A nanobody against a Ruminococcus cob(I)yrinic acid a,c-diamide adenosyltransferase

The surface that the nanobody covered on this Ruminococcus cob(I)yrinic acid a,c-diamide adenosyltransferase comprised short stretches of strand, the adjoining loops and neighbouring helices. It offered aromatic and aliphatic side chains, charged groups and exposed backbone. All structures and effects on binding described here were computed, not measured in a laboratory.

Target sequence: MYGLIHIYCGEGKGKTTAAMGLAVRCAGQNGTVLVVQFMKQDTSGERKALHMLPGVHLWETYPSAKFSFQMTEAEKNAAAAWYQTMFQQLAEAVEKGSVQMLILDEVFSCISCGFLPESALLAFLEYRPPHLEVVMTGRNPGAVFVERADYVTEMVCRKHPYQKGIAARRGVEY

Starting nanobody: DVQLVESGGGLVQPGGSLRLSCAASESLFSLGPLAWYRQGPGEQRELVAVIFKKGLALYADSVKGRFTISRDNAKNMVYLLMSNLRPEDTAVYYCNRILREPWGQGTQVTVSS

A model of the two together, with the target as the first chain:
Amino acid sequence: MYGLIHIYCGEGKGKTTAAMGLAVRCAGQNGTVLVVQFMKQDTSGERKALHMLPGVHLWETYPSAKFSFQMTEAEKNAAAAWYQTMFQQLAEAVEKGSVQMLILDEVFSCISCGFLPESALLAFLEYRPPHLEVVMTGRNPGAVFVERADYVTEMVCRKHPYQKGIAARRGVEY
Amino acid sequence: DVQLVESGGGLVQPGGSLRLSCAASESLFSLGPLAWYRQGPGEQRELVAVIFKKGLALYADSVKGRFTISRDNAKNMVYLLMSNLRPEDTAVYYCNRILREPWGQGTQVTVSS
Repeated sequence: MYGLIHIYCGEGKGKTTAAMGLAVRCAGQNGTVLVVQFMKQDTSGERKALHMLPGVHLWETYPSAKFSFQMTEAEKNAAAAWYQTMFQQLAEAVEKGSVQMLILDEVFSCISCGFLPESALLAFLEYRPPHLEVVMTGRNPGAVFVERADYVTEMVCRKHPYQKGIAARRGVEY
Repeated sequence: DVQLVESGGGLVQPGGSLRLSCAASESLFSLGPLAWYRQGPGEQRELVAVIFKKGLALYADSVKGRFTISRDNAKNMVYLLMSNLRPEDTAVYYCNRILREPWGQGTQVTVSS
């Protein structure tokens, strides 16, 4: 009956993949899933497949290819304004709950970059529809989010091919 | 670049109805979610409704139950059917791909009591 709060966090691979697995499971049981991806372009490989799934709906991504460290102060301010406005609108739009699962992919990275205040996400979690399942991902969630979550799964990197000079590969990492 | 052109605004009395139209220059299947926004006098632009490719519609609380967003993929049109209009619905209404520049010219809706 109650929707629960999930976090996939840590330095290891698999955070987005695990969250999208939940989207597939929910949609497979005729659930309505809304996917919001922070800090990502519309061209990521999982978005193509998700567009094909009945019951999975994707929010628009921020229209910039730059990483945060590549941005000027003006670009950072524009991104912050966009994300804060978008999140407020998203929160309002899901309040009365035709959505069963909300996925906030890389939301903690968005907070770490300064584009979304912690208080905005905390307020959303406090006042969310009681049936809404919320799945969040990102490397370093603040302790307050870990305390509030019902599931916290840390992905630990034990070995990675980057150390052997193998770069990110299409269809696997992106 | 995709152009989204708004039309169908006008002057109506409270309690009246209007249907706004948004014509897309390209196939709606190639676009993500489409939304109606509005901006009242001296106000910030606010989200009114969102329609996703597969038909999910989401609404701001202020218009839920009175407005219906829909899409006609064959005609490349998105609509906003507004009923039981109130003076506070007075605004310029915009169709957009979710906070994406550039914005269209919008269509004025005026509800005068």

Residues are numbered sequentially along each chain, not by an antibody scheme. In the starting model, the binder's CDR2 lay along the target's L50 to W59, CDR1 touched W59, and CDR3 reached from W59 and E60 to the helix bearing W82. Each trial edited the baseline, the best design up to that point.

In the first trial, incorporating F52→R in CDR2 was predicted to reduce affinity sharply. The phenylalanine had rested against the target's L34, H57, L58 and W59, and with arginine the model could not place the binder reliably. A charged group probably suited this largely nonpolar patch poorly.

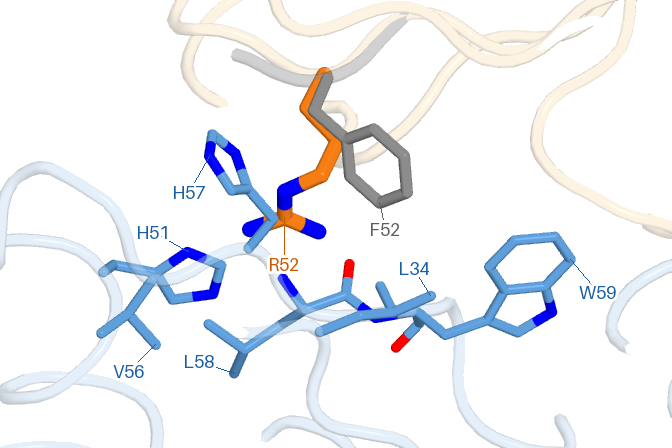
F52→R laid onto the earlier pose near the target's L34, H57, L58 and W59, with the old side chain gray, the new one orange and target residues blue. Throughout, dashed lines are the polar contacts of just the one model drawn; the discussion ignores those that don't recur across predictions.

The edit A57→S, also in CDR2, roughly matched the baseline in predicted binding. Neither side chain made a lasting contact with the target, so the added hydroxyl apparently had little to gain or disturb. The baseline kept its alanine.

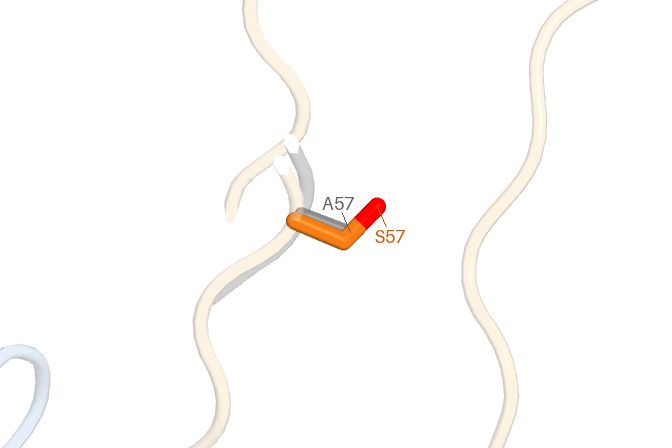
A57→S, with no target residue close enough to be drawn.

In this binder, L56→D + R100→H greatly reduced predicted binding. L56 in CDR2 had lain against the target's T32 and H57, while R100 in CDR3 had formed a salt bridge with its E60. The variant had no dependable pose. Either charging a packing residue or giving up the ion pair could have been responsible.

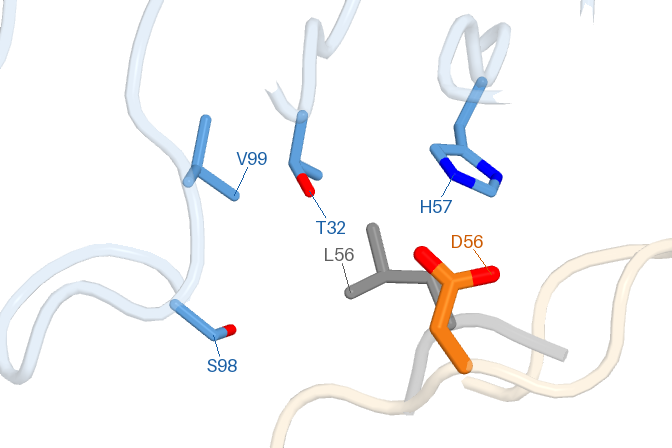
L56→D laid onto the earlier pose, beside the target's T32, H57, S98 and V99.

Incorporating L56→S was predicted to lower affinity. Serine still touched the target's H57 and formed a hydrogen bond to it, but the contact with T32 disappeared and the binder sat differently. The new polar bond seemed a poor exchange for leucine's nonpolar bulk.

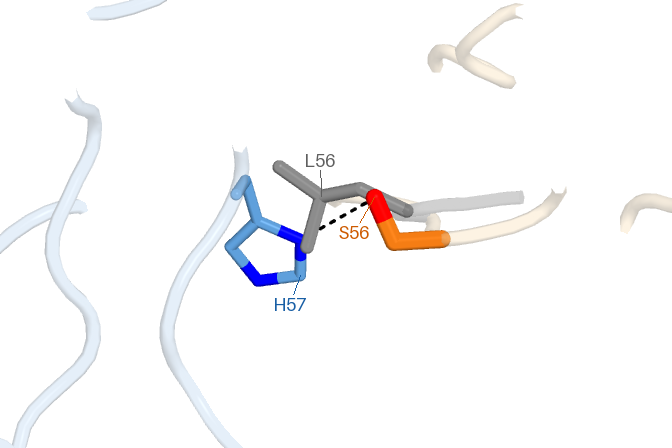
L56→S beside the target's H57, with the old binder laid onto the new pose.

Set against the baseline, Y59→R + R100→I came out about level in the prediction and was not kept. Position 59 in CDR2 went from grazing the target's E92 and A93 to grazing K96. Isoleucine at 100 gave up the salt bridge but lay against the target's E60 and P63, so packing may have compensated for the lost charge.

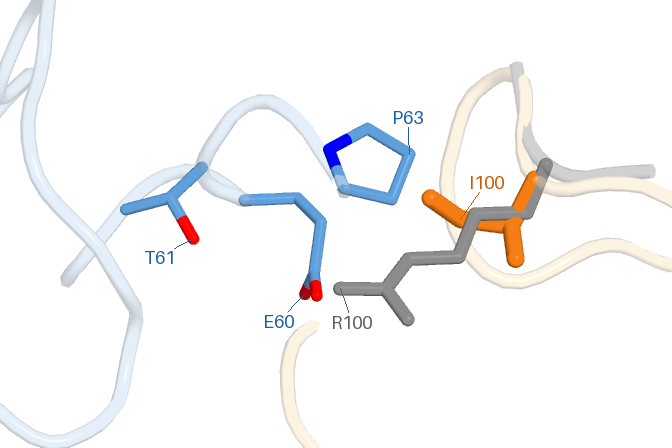
R100→I with the target's E60, T61 and P63.

The edit Y59→F left predicted binding essentially unchanged, and tyrosine stayed. Phenylalanine only brushed the target's A93, where tyrosine had brushed E92 as well. At this edge of the interface the hydroxyl appeared dispensable.

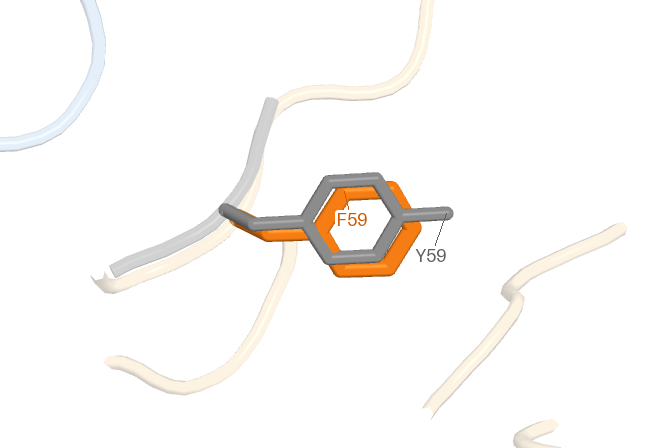
Y59→F, with no target residue near enough to appear.

Incorporating K54→R + L99→T was predicted to weaken affinity. K54 in CDR2 had donated hydrogen bonds to the target's backbone at L50, H51, L53 and V56. L99 in CDR3 had nestled against the target's W82, T85, M86 and Q89, with a backbone hydrogen bond to W82. No reliable pose emerged. The flat guanidinium group might have fitted lysine's site badly, or threonine might have been too small and polar for the helix face.

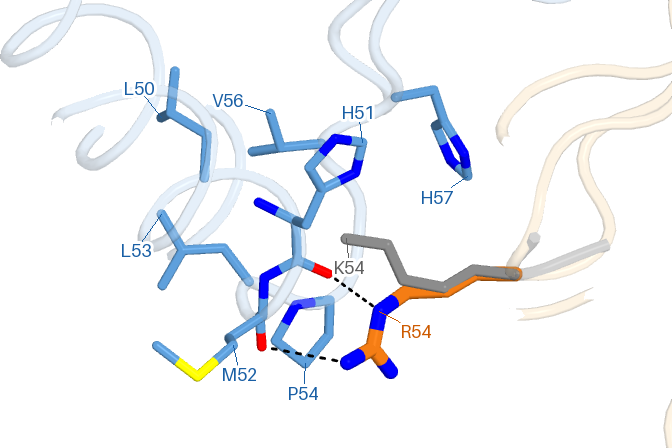
K54→R beside the target's segment from L50 to H57.

The CDR1 edit P33→N outperformed the baseline in predicted binding. Proline had simply leaned on the target's W59, whereas asparagine formed hydrogen bonds to E60 and to the backbone of L58. An amide can engage polar groups as proline's ring cannot, which plausibly outweighed the binder's R100 no longer packing on E60. This design became the baseline.

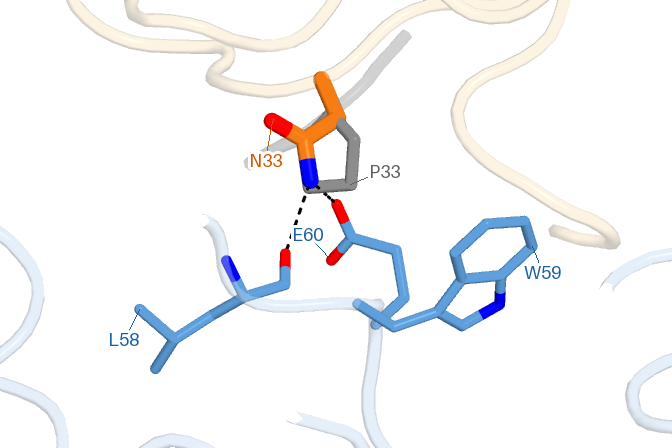
P33→N with the target's L58, W59 and E60.

In this binder, K53→P + I98→G boosted predicted binding, and both edits were carried forward. Position 53 in CDR2 made no persistent contact in the baseline or the variant. In CDR3, isoleucine's packing on the target's W59 and E60 gave way to a hydrogen bond from the G98 backbone to W82.

CDR1 also rearranged. The binder's G32 gained a backbone hydrogen bond to E60, and N33 traded its earlier bonds for packing on W59 and a bond to the E60 backbone, while K54 stopped packing on H51. Removing the isoleucine side chain may have made room for CDR1, and proline may have stiffened CDR2, but neither edit was tested alone.

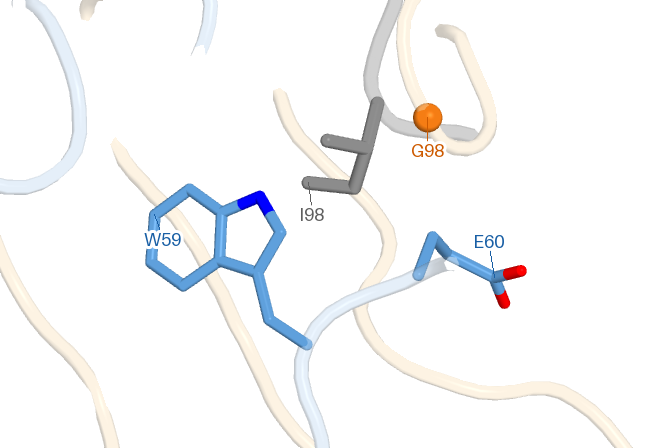
I98→G with the target's W59 and E60.

Incorporating V50→A + Y59→N, both in CDR2, was predicted to reduce affinity. Alanine lost valine's faint contact with the target's W59, and asparagine skimmed E92 and A93 much as tyrosine had. These small differences did not readily explain the result.

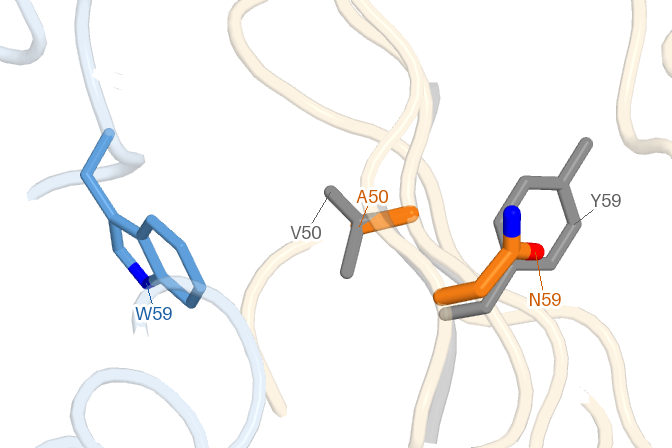
V50→A and Y59→N, with the target's W59.

The edit L99→R fell far short of the baseline in predicted binding. Arginine still lay on the target's W82 and M86 and added a hydrogen bond to the W82 backbone, but it lost T85. The binder's G32 and N33 also lost their contacts with W59 and E60. A long, charged side chain on this mostly nonpolar helix face may have unseated the neighbouring loop.

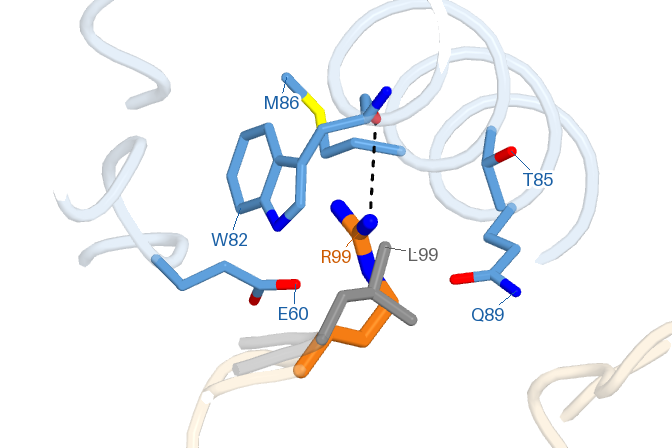
L99→R among the target's E60, W82, T85, M86 and Q89.

In this binder, K54→Q + L99→V cut predicted binding severely. Glutamine bonded to the target's backbone at H51, L53, G55 and V56 and touched P54 and H57, but it missed L50 and carried no charge. Valine reached W82 but not T85 or M86. The binder's G32 bond and R97 packing, both with E60, also lapsed. Lysine's charge and leucine's reach could each have mattered.

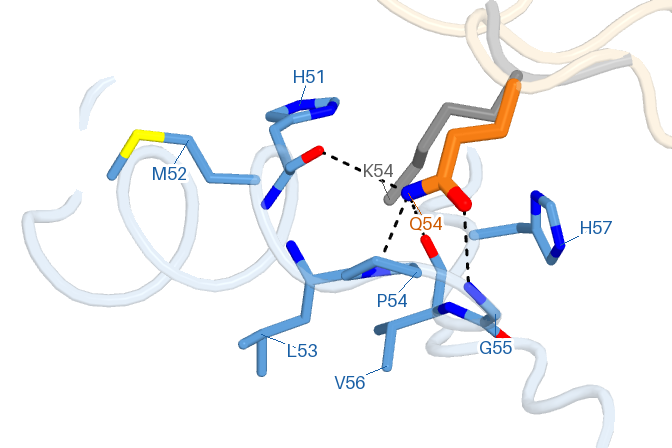
K54→Q with the target's residues H51 to H57.

Incorporating L34→M + L56→F was predicted to decrease affinity. The binder's position 34 in CDR1 stayed clear of the target. Phenylalanine retained the target's T32 and H57 and added V99, but contacts elsewhere shifted. The binder's N33 moved its packing from W59 to E60, G32 lost its bond to E60, and K54 lost the L50 backbone while settling against H57. The larger ring may have displaced the binder, although an internal effect of methionine could not be excluded.

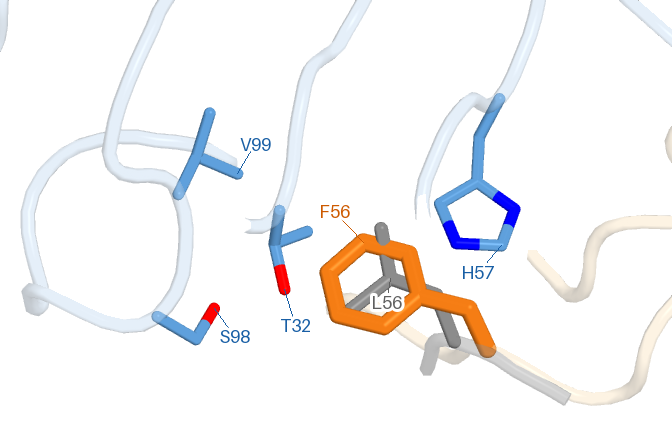
L56→F with the target's T32, H57, S98 and V99.

Compared with the baseline, F52→Y + K54→D performed much worse in the prediction, and no trustworthy pose was found. Tyrosine added a hydroxyl where phenylalanine had packed on the target's L34 and H57 to W59. Aspartate put a short, negative side chain where lysine had met backbone carbonyls. Repulsion there was a likely cause, though the tyrosine's share remained unknown.

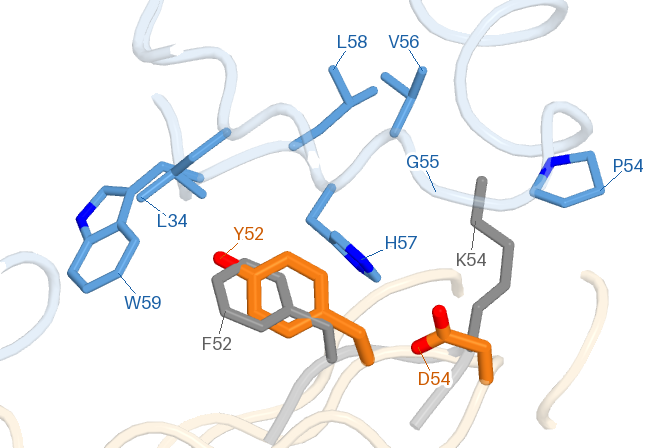
F52→Y and K54→D with the target's L34 and P54 to W59.

The pair L56→F + R100→G markedly reduced predicted binding. Phenylalanine again touched the target's T32, H57 and V99. Glycine surrendered all that arginine made in this baseline: the E60 salt bridge, a hydrogen bond to the T61 backbone and packing on P63. The binder's G32 and N33 also let go of W59 and E60. The loss exceeded that of the previous phenylalanine variant, suggesting that position 100 needed a substantial side chain.

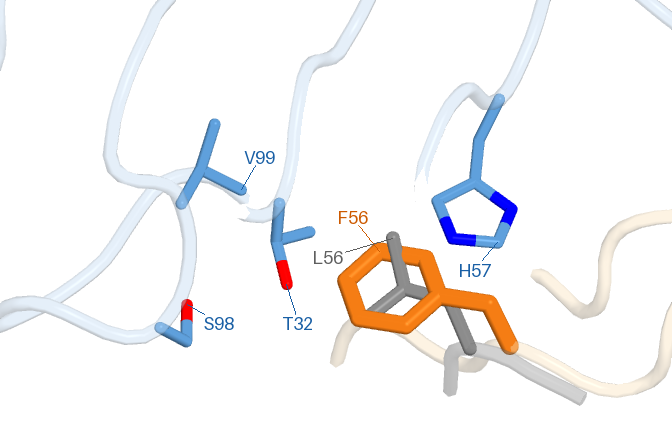
L56→F beside the target's T32, H57, S98 and V99.

Incorporating L56→R was predicted to reduce affinity drastically. Leucine's contact with the target's T32 and H57 was replaced by no dependable arrangement at all. Taken with the aspartate, serine and phenylalanine variants, this suggested a site suited to a medium-sized nonpolar side chain.

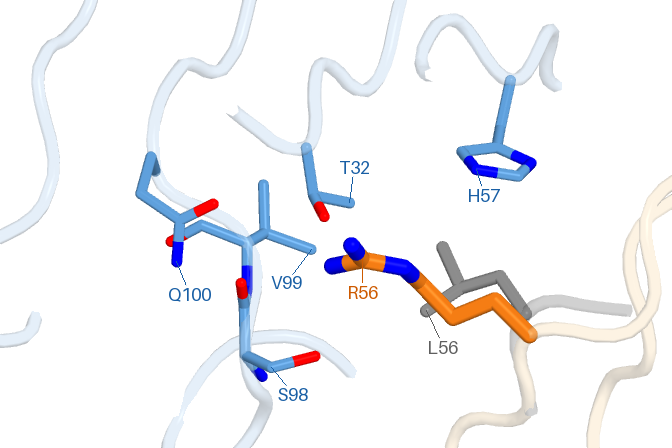
L56→R laid onto the earlier pose, near the target's T32, H57, V99 and Q100.

The combination K54→T + G98→I trailed the baseline by a wide margin in predicted binding. Threonine touched and hydrogen-bonded to the target's H57 but made none of lysine's backbone bonds. The restored isoleucine packed on W59 and E60 again, and the backbone bond to W82 passed back to the binder's L99. V50 now packed on the target's W59 and N33 bonded to its L58 backbone, while the G32–E60 bond and the N33–W59 and R97–E60 packing were lost. This partial return to the older arrangement fitted the idea that isoleucine crowded CDR1, but the loss of lysine could equally have driven the decline.

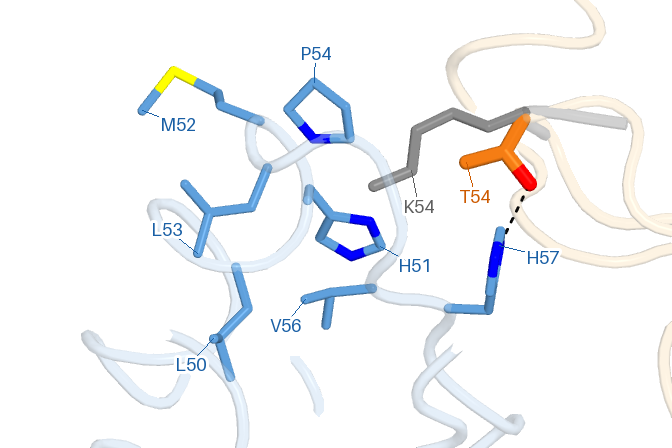
K54→T beside the target's segment from L50 to H57.

The best design overall carried P33→N + K53→P + I98→G. It was predicted to bind far better than the starting nanobody, with moderate confidence in the modelled interface.

Final nanobody: DVQLVESGGGLVQPGGSLRLSCAASESLFSLGNLAWYRQGPGEQRELVAVIFPKGLALYADSVKGRFTISRDNAKNMVYLLMSNLRPEDTAVYYCNRGLREPWGQGTQVTVSS

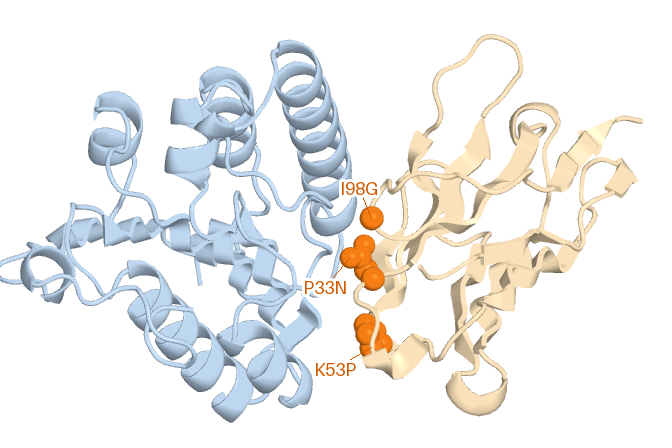
The whole final complex, with the target pale blue, the binder pale orange and the side chains that differ from the start as orange spheres.

On this target, the predictions favored nonpolar side chains of well-matched size: the binder's F52 on the target's L34 and H57 to W59, L56 on T32 and H57, and L99 on W82, T85 and M86. They favored lysine at binder position 54, facing the backbone carbonyls between the target's L50 and V56, although every replacement there came with a second edit. Around the target's W59 and E60, they favored asparagine at 33 and glycine at 98, the latter together with proline at 53. The binder's R97 and R100 paired with E60, though isoleucine at 100 had been tolerated in an earlier background. Binder positions 57 and 59 allowed conservative changes. The changes to avoid were charge at 52, 56 or 99, a smaller or bulkier residue at 56, and loss of the side chain at 100. A new hydrogen bond or contact did not improve predicted binding when the binder's hold on W59 and E60 was given up with it.